# Nanobody substitutions against a DUF5340 domain-containing protein

Target, a DUF5340 domain-containing protein from Cyanophyceae: MIVMEPLPLPSHIHYETILQILERKAQRVAAKDPMTQTQIQQLILTLRKAFSQQKQLERSCDQLRIPYEYHWSLSNQTPDHSPEA

Starting nanobody, numbered sequentially along the chain: QVQLQESGGGLVQAGGSLRLSCAASGSIASYSFLTWYRQAPGKQREWVATMFDDGSTEYASSVEGRFTLSRDNAKNTVYLQMNSLKPEDTAVYYCNLDSFRDSYWGQGTQVTVSS

All structures and binding effects here come from computation, not measurement.

## Mutant 1: Tyr31 to Arg, Phe33 to Trp, Asp53 to Phe

All told, this mutant is predicted to bind more weakly than the starting design, which remains the baseline. No reliable complex emerges. In the baseline's CDR1, Tyr31 hydrogen-bonds to target Glu23 and Phe33 rests against target Phe51 and Ser52. In CDR2, Asp53 forms a salt bridge with target Arg48. Losing that charge pair or enlarging the ring at 33 could hurt, but the effects cannot be separated.

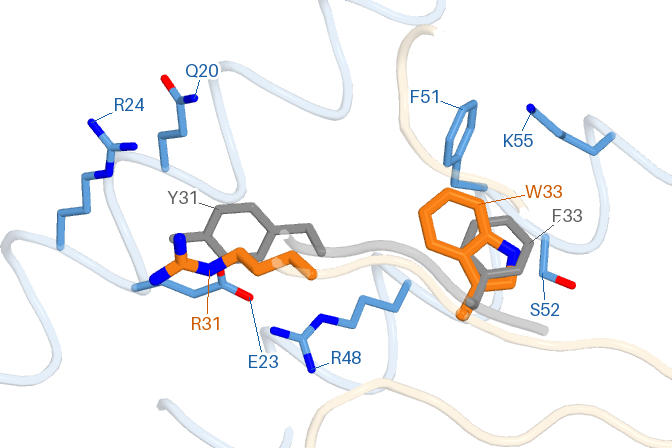
Tyr31 to Arg and Phe33 to Trp near target Glu23, Arg48 and Phe51, with old side chains gray, new ones orange and target residues blue. Only one of the repeated predictions is pictured each time, with dashes for its possible hydrogen bonds; some don't hold up in repeat predictions, and the text doesn't count them.

## Mutant 2: Tyr31 to Trp, Ser99 to Asp

This pair is likely neutral for binding, and the baseline stands. Trp31 keeps the hydrogen bond to target Glu23 and spreads across Leu19, Gln20 and Arg48 as well. In CDR3, Asp99 only grazes target Phe51, as serine did. The wider contact brings no apparent net gain.

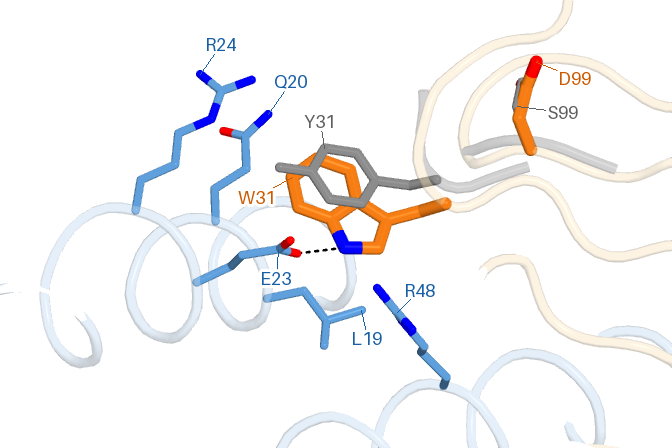
Tyr31 to Trp and Ser99 to Asp, shown with target Leu19, Gln20, Glu23 and Arg48.

## Mutant 3: Phe100 to Leu

The Leu100 mutant is expected to bind far less tightly than the baseline and is dropped. Phe100, in CDR3, nestles among target Tyr15, Glu16, Leu19 and Phe51, whereas leucine yields no dependable pose. Hydrophobicity alone seems insufficient: this patch probably needs a broad, flat ring to meet its own aromatic residues.

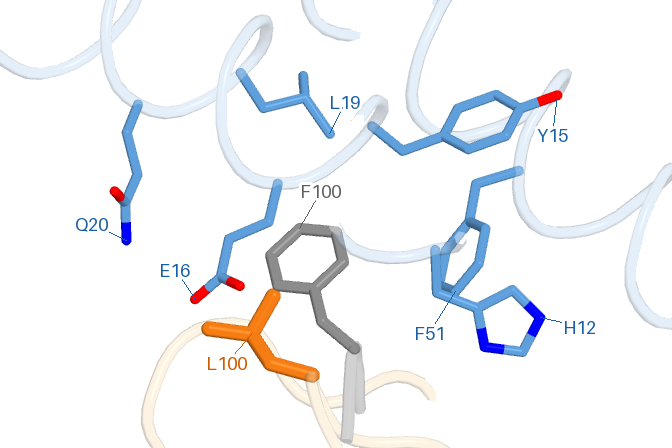
Phe100 to Leu, laid onto the baseline pose, with target Tyr15, Glu16, Leu19 and Phe51.

## Mutant 4: Ser56 to Val, Phe100 to Trp

Overall, the mutant is computed to bind more weakly, so neither substitution is kept. In CDR2, Val56 makes fuller contact with target Leu45 than serine did. Trp100 meets the same residues as phenylalanine and adds a backbone hydrogen bond to target His12. These contacts do not explain the decline, and either substitution could be responsible.

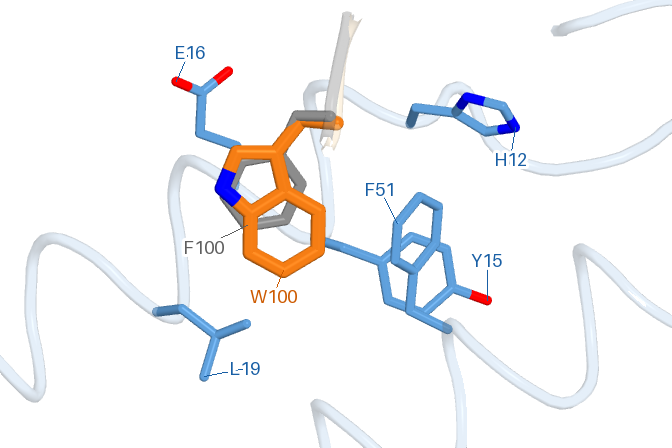
Phe100 to Trp beside target His12, Tyr15, Glu16, Leu19 and Phe51.

## Mutant 5: Glu58 to Arg

This substitution is likely very detrimental to binding and is discarded. Glu58, in CDR2, lies against target Lys49; with arginine, the binder cannot be placed confidently. The charge reversal probably turns attraction to the lysine into repulsion.

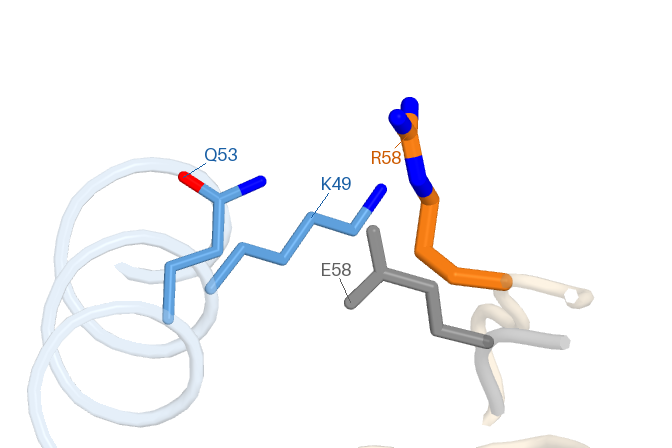
Glu58 to Arg near target Lys49 and Gln53.

## Mutant 6: Tyr31 to Phe

The Phe31 mutant is predicted to bind about as tightly as the baseline, which is retained. Removing the hydroxyl removes the hydrogen bond to target Glu23, while the ring contacts Leu19, Glu23 and Arg48. Framework Gln44 also picks up contact with target Gln63. The tyrosine's hydrogen bond appears dispensable, or is offset by the new packing.

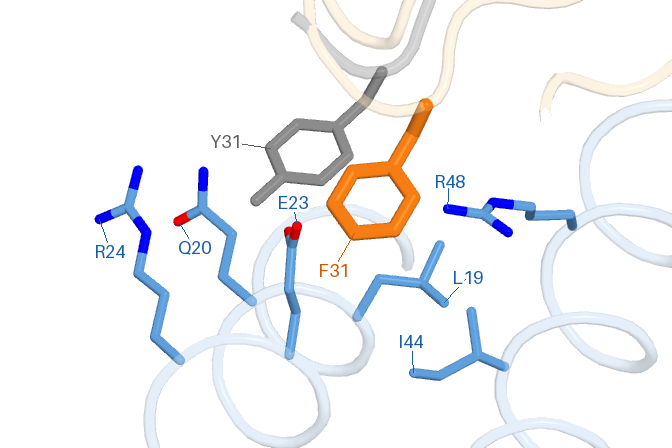
Tyr31 to Phe among target Leu19, Glu23 and Arg48.

## Mutant 7: Tyr31 to Phe, Asp98 to Asn, Phe100 to Gly

Taken together, these substitutions are predicted to weaken binding greatly, and none is kept. There is no trustworthy pose. Phe31 was tolerated alone, which points toward the CDR3 changes. Asn98 lacks the charge with which Asp98, lying against target Lys55, pairs with Arg59. Gly100 leaves no side chain to cover the target's aromatic patch.

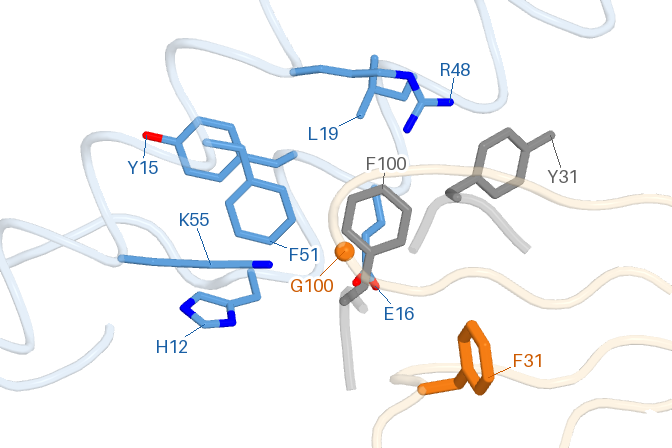
Phe100 to Gly and Tyr31 to Phe, with target Tyr15, Leu19, Arg48 and Phe51.

## Mutant 8: Phe100 to Arg

Relative to the baseline, Arg100 is likely very harmful to binding and is set aside. No convincing complex forms in the model. Arginine could in principle pair with target Glu16, but a flexible, charged chain is presumably a poor replacement for a ring against Tyr15, Leu19 and Phe51.

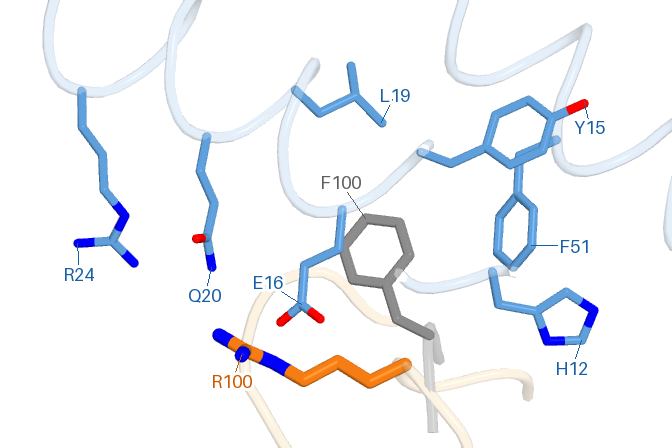
Phe100 to Arg, superimposed on the baseline pose, near target Tyr15, Glu16, Leu19 and Phe51.

## Mutant 9: Tyr31 to Ser

The Ser31 mutant is expected to bind more tightly and becomes the baseline. Serine gives up the tyrosine's packing and hydrogen bond with target Glu23, and only brushes Glu23 and Arg48. Binder Gln44 gains contact with target Gln63, but it also did so in the neutral Phe31 mutant. The contacts therefore leave the gain unexplained. A small polar residue may simply fit this charged spot more easily than tyrosine, phenylalanine or tryptophan.

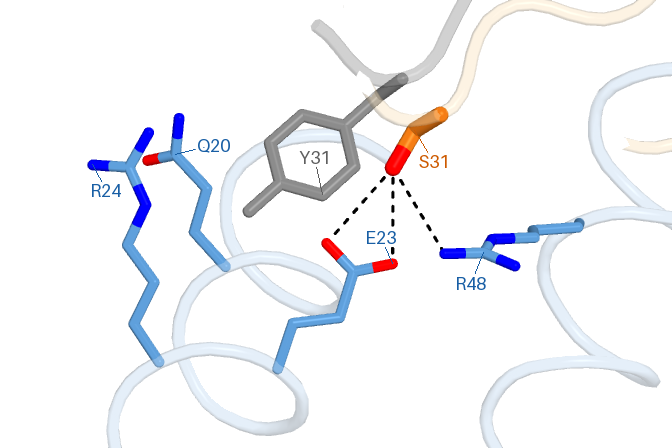
Tyr31 to Ser beside target Glu23 and Arg48.

## Mutant 10: Phe100 to Arg

On the Ser31 baseline, this mutant is computed to bind far more weakly and is not kept. Again no reliable pose replaces the ring's contacts with target Tyr15, Glu16, Leu19 and Phe51. The need for the ring seems to hold with either tyrosine or serine at binder position 31.

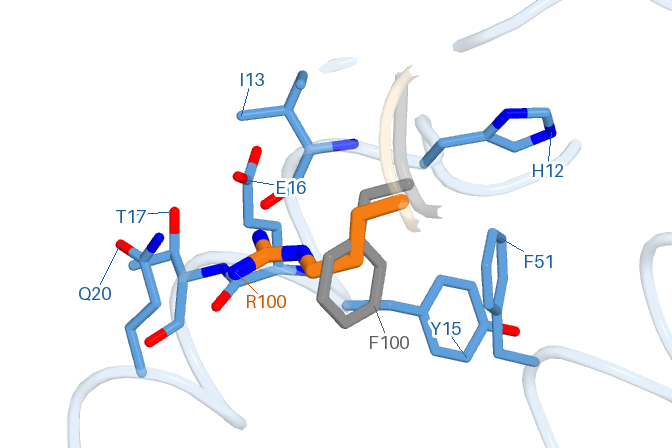
Phe100 to Arg, laid onto the Ser31 design's pose, with target Tyr15, Glu16 and Phe51.

## Mutant 11: Phe33 to Ile, Ser99 to Asp, Phe100 to Ser

This combination is likely very detrimental to binding, and the baseline is unchanged. The model finds no credible placement. Binder positions 33 and 100 both lose rings that touch target Phe51, while position 99 had only a glancing contact there. Uncovering Phe51 is a plausible cause, though no single substitution is isolated.

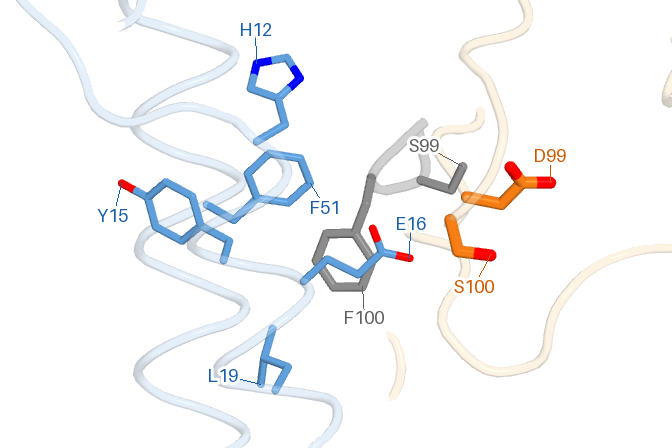
Phe100 to Ser and Ser99 to Asp, overlaid on the baseline pose, near target Tyr15, Leu19 and Phe51.

## Mutant 12: Asp53 to Gln, Asp54 to Glu, Ser56 to Ala

This CDR2 mutant is predicted to bind more tightly, and all three substitutions enter the baseline. Gln53 trades the salt bridge to target Arg48 for a hydrogen bond and packing. Asp54 scarcely reached target Leu45 and Arg48, but the longer Glu54 lies along Arg48 and takes over the salt bridge. Ala56 keeps serine's contact with Leu45, which binder Phe52 now also meets. Longer side chains around the arginine and a less polar neighbor for the leucine may both help; the credit belongs to the set.

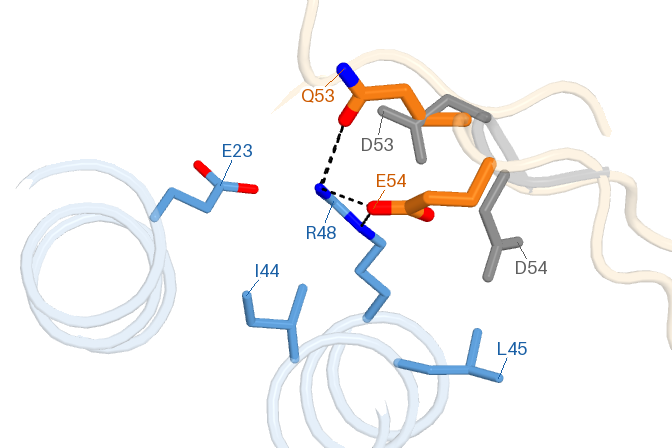
Asp54 to Glu and Asp53 to Gln, with target Glu23, Leu45 and Arg48.

## Mutant 13: Phe52 to Leu, Phe100 to Met

All told, the mutant is expected to bind far more weakly and is dropped. No dependable complex is obtained. Phe52 had covered target Leu45, Arg48, Lys49 and Ser52, and Phe100 the patch around Tyr15 and Phe51. Both replacements are hydrophobic but lack a flat ring, and either may leave its surface poorly covered.

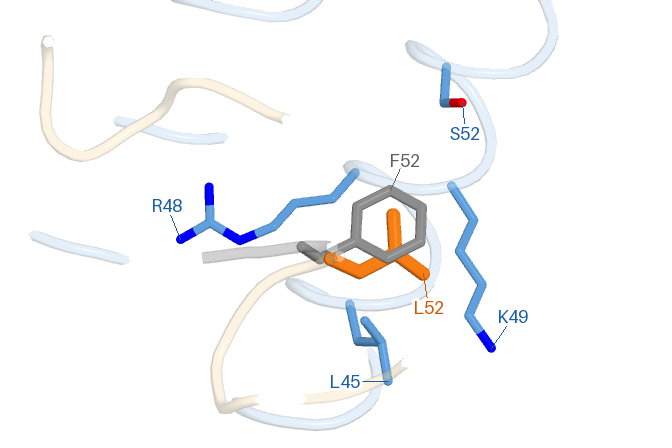
Phe52 to Leu, placed on the baseline pose, against target Leu45, Arg48, Lys49 and Ser52.

## Mutant 14: Phe52 to Pro, Ser99 to Lys, Phe100 to Leu

These substitutions are likely to impair binding severely and are not carried forward. The pose is unresolved. Leu100 was very damaging alone on an earlier baseline and could suffice to explain this. Little can thus be learned about Pro52, which removes the CDR2 ring, or Lys99, which puts a charge near target Phe51.

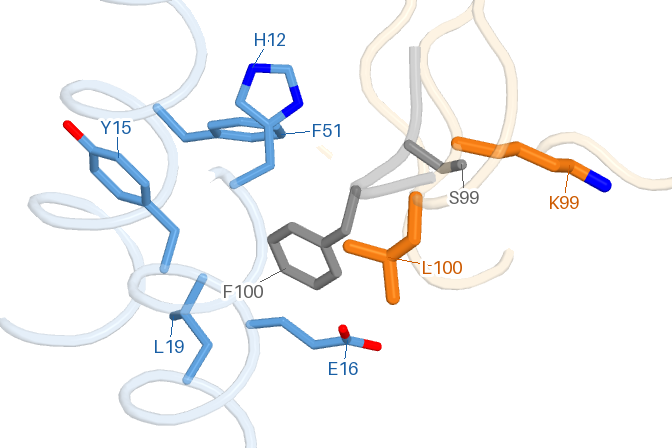
Phe100 to Leu and Ser99 to Lys, laid onto the baseline pose, near target Tyr15, Leu19 and Phe51.

## Mutant 15: Phe33 to His, Phe52 to Tyr

This mutant is computed to bind more tightly and becomes the baseline. Both rings keep their partners: His33 meets target Phe51 and Ser52, and Tyr52 meets Leu45, Arg48, Lys49 and Ser52. Elsewhere, binder Ser31 gains hydrogen bonds to target Glu23 and Arg48, and framework Tyr37 settles against target Arg59, while Gln53 loses its hydrogen bond to Arg48. More polar rings may suit this partly charged surface while preserving flat contact, but their separate contributions are unknown.

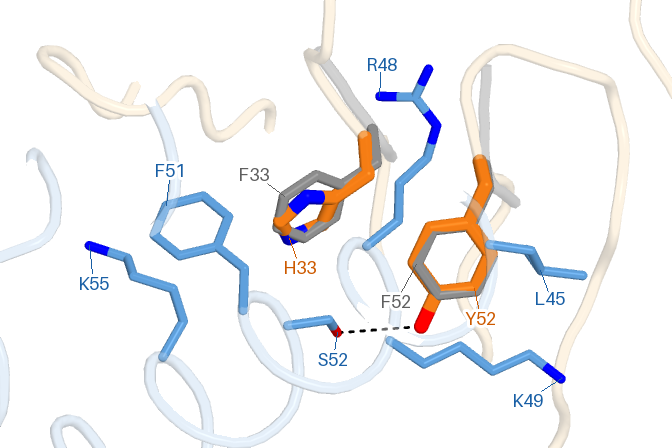
Phe52 to Tyr and Phe33 to His, with target Leu45, Arg48, Lys49, Phe51 and Ser52.

## Mutant 16: Thr50 to Lys, Asn96 to Tyr

Overall, binding is predicted to be far weaker, and the baseline stands. In CDR2, Lys50 hydrogen-bonds to target Ser52 and Gln56, which threonine hardly touched. In CDR3, Tyr96 leans on target Lys55 but gives up the asparagine's hydrogen bond to Arg59. Binder Ser32 gains contact with target Phe51, and Asp98 a salt bridge with Lys55. However, Ser31 loses its hydrogen bonds to Glu23 and Arg48, and Tyr37 its bond to Arg59. The larger side chains may shift the binder, costing more than the new contacts return.

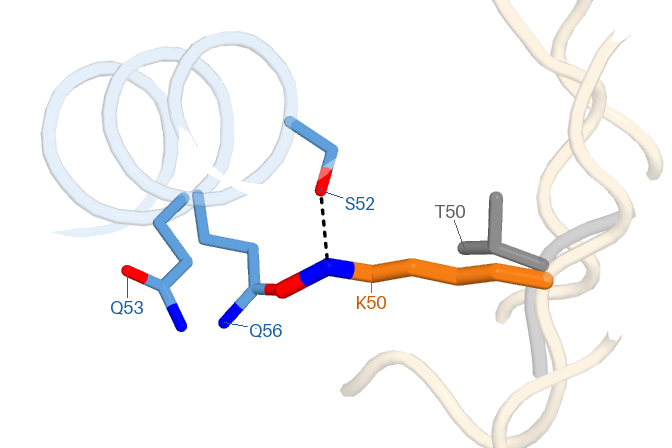
Thr50 to Lys beside target Ser52, Gln53 and Gln56.

## Mutant 17: Tyr52 to Glu, Asn96 to Trp

Against the baseline, this pair is likely very detrimental to binding and is discarded. No reliable pose results. Glu52 offers an opposite charge to target Arg48 and Lys49 but removes the ring spanning them and Leu45. Trp96 puts bulk where asparagine hydrogen-bonded to target Arg59. Either change could account for the loss.

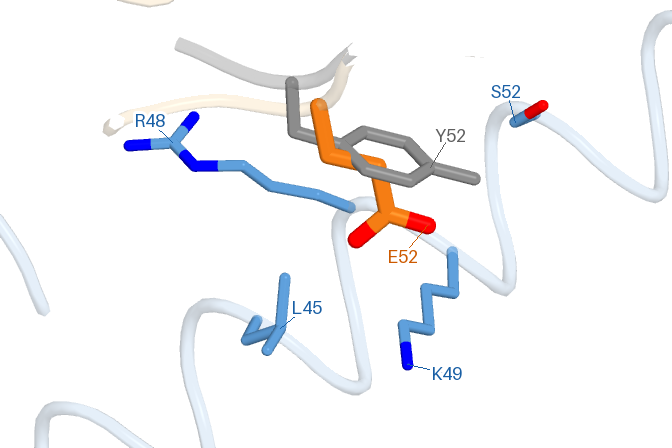
Tyr52 to Glu, superimposed on the baseline pose, with target Leu45, Arg48, Lys49 and Ser52.

## Mutant 18: Ala56 to Lys, Phe100 to Tyr

The mutant is expected to bind far less tightly and is not kept. Its placement is uncertain. Lys56 brings a long, charged chain to target Leu45, on a helix already carrying Arg48 and Lys49. Tyr100 adds a hydroxyl to a residue that, in this baseline, fills the aromatic patch and makes a backbone hydrogen bond to target His12. Even this modest change cannot be assumed safe, although Lys56 may be the cause.

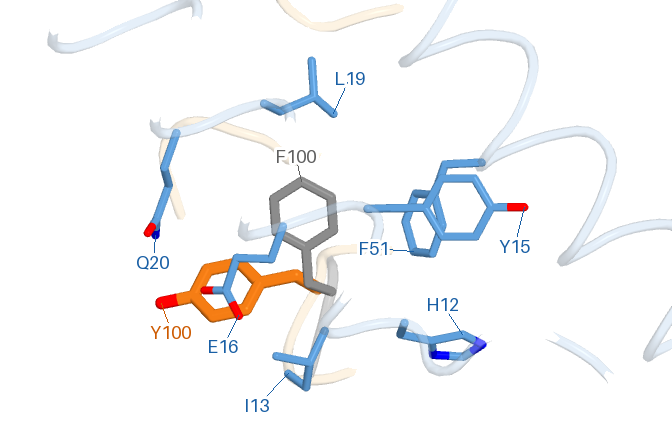
Phe100 to Tyr, laid onto the baseline pose, near target His12, Tyr15, Leu19 and Phe51.

## Mutant 19: Ser31 to Glu, Asn96 to Trp, Phe100 to Asn

All told, this mutant is predicted to bind far more weakly, leaving the baseline unchanged. No credible complex emerges. Glu31 puts a negative charge where serine hydrogen-bonded to target Glu23 and Arg48, Trp96 replaces a partner of Arg59, and Asn100 removes the CDR3 ring. With several sites disturbed, the cause cannot be assigned.

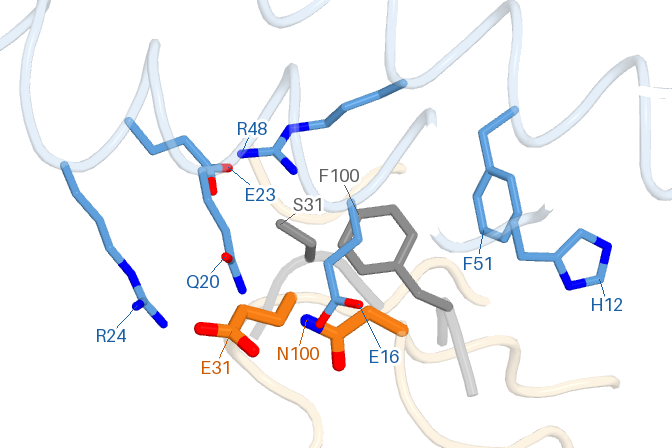
Phe100 to Asn and Ser31 to Glu, overlaid on the baseline pose, with target Glu16, Glu23, Arg48 and Phe51.

## Final design

The best design is mutant 15, which carries Tyr31 to Ser, Phe33 to His, Phe52 to Tyr, Asp53 to Gln, Asp54 to Glu and Ser56 to Ala. It is predicted to bind far better than the starting nanobody, with a confidently modelled interface.

Final sequence: QVQLQESGGGLVQAGGSLRLSCAASGSIASSSHLTWYRQAPGKQREWVATMYQEGATEYASSVEGRFTLSRDNAKNTVYLQMNSLKPEDTAVYYCNLDSFRDSYWGQGTQVTVSS

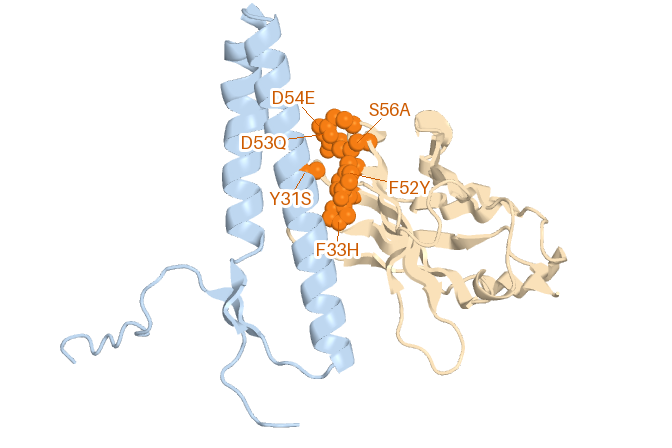
The whole final complex, with the target pale blue, the binder pale orange and side chains that differ from the start as orange spheres.

## What this target wants from a binder

The predictions favor phenylalanine at binder position 100, against target Tyr15, Glu16, Leu19 and Phe51. Leucine and arginine are each very costly alone, and every combination replacing it also fares worse. Next to it, Arg101 contacts target Ile13 and pairs with Glu16.

Along the target's Leu45 to Ser52 stretch, the favored binder has polar rings at 33 and 52, a small Ala56 against Leu45, and Gln53 and Glu54 around Arg48. These were gained in groups, so their individual worth is uncertain, and Glu54 sits near the like charge of target Glu23. Glu58 forms a salt bridge with target Lys49 in the final model. At binder position 31, small, polar serine is preferred to the aromatic residues tried.

Target Arg59 is held by a salt bridge from binder Asp98, hydrogen bonds from Tyr37, Asn96 and Ser103, and contact with Trp105. Framework Trp47 meets target Gln56, while Gln44 and Arg45 meet Gln63. Most of these positions were never varied.

The predictions argue against replacing Phe100 or placing a positive charge opposite target Lys49. More tentatively, since the evidence comes from combinations, they disfavor removing the rings at binder positions 33 and 52 or adding bulk at 96. Extra contacts alone do not reliably improve predicted binding.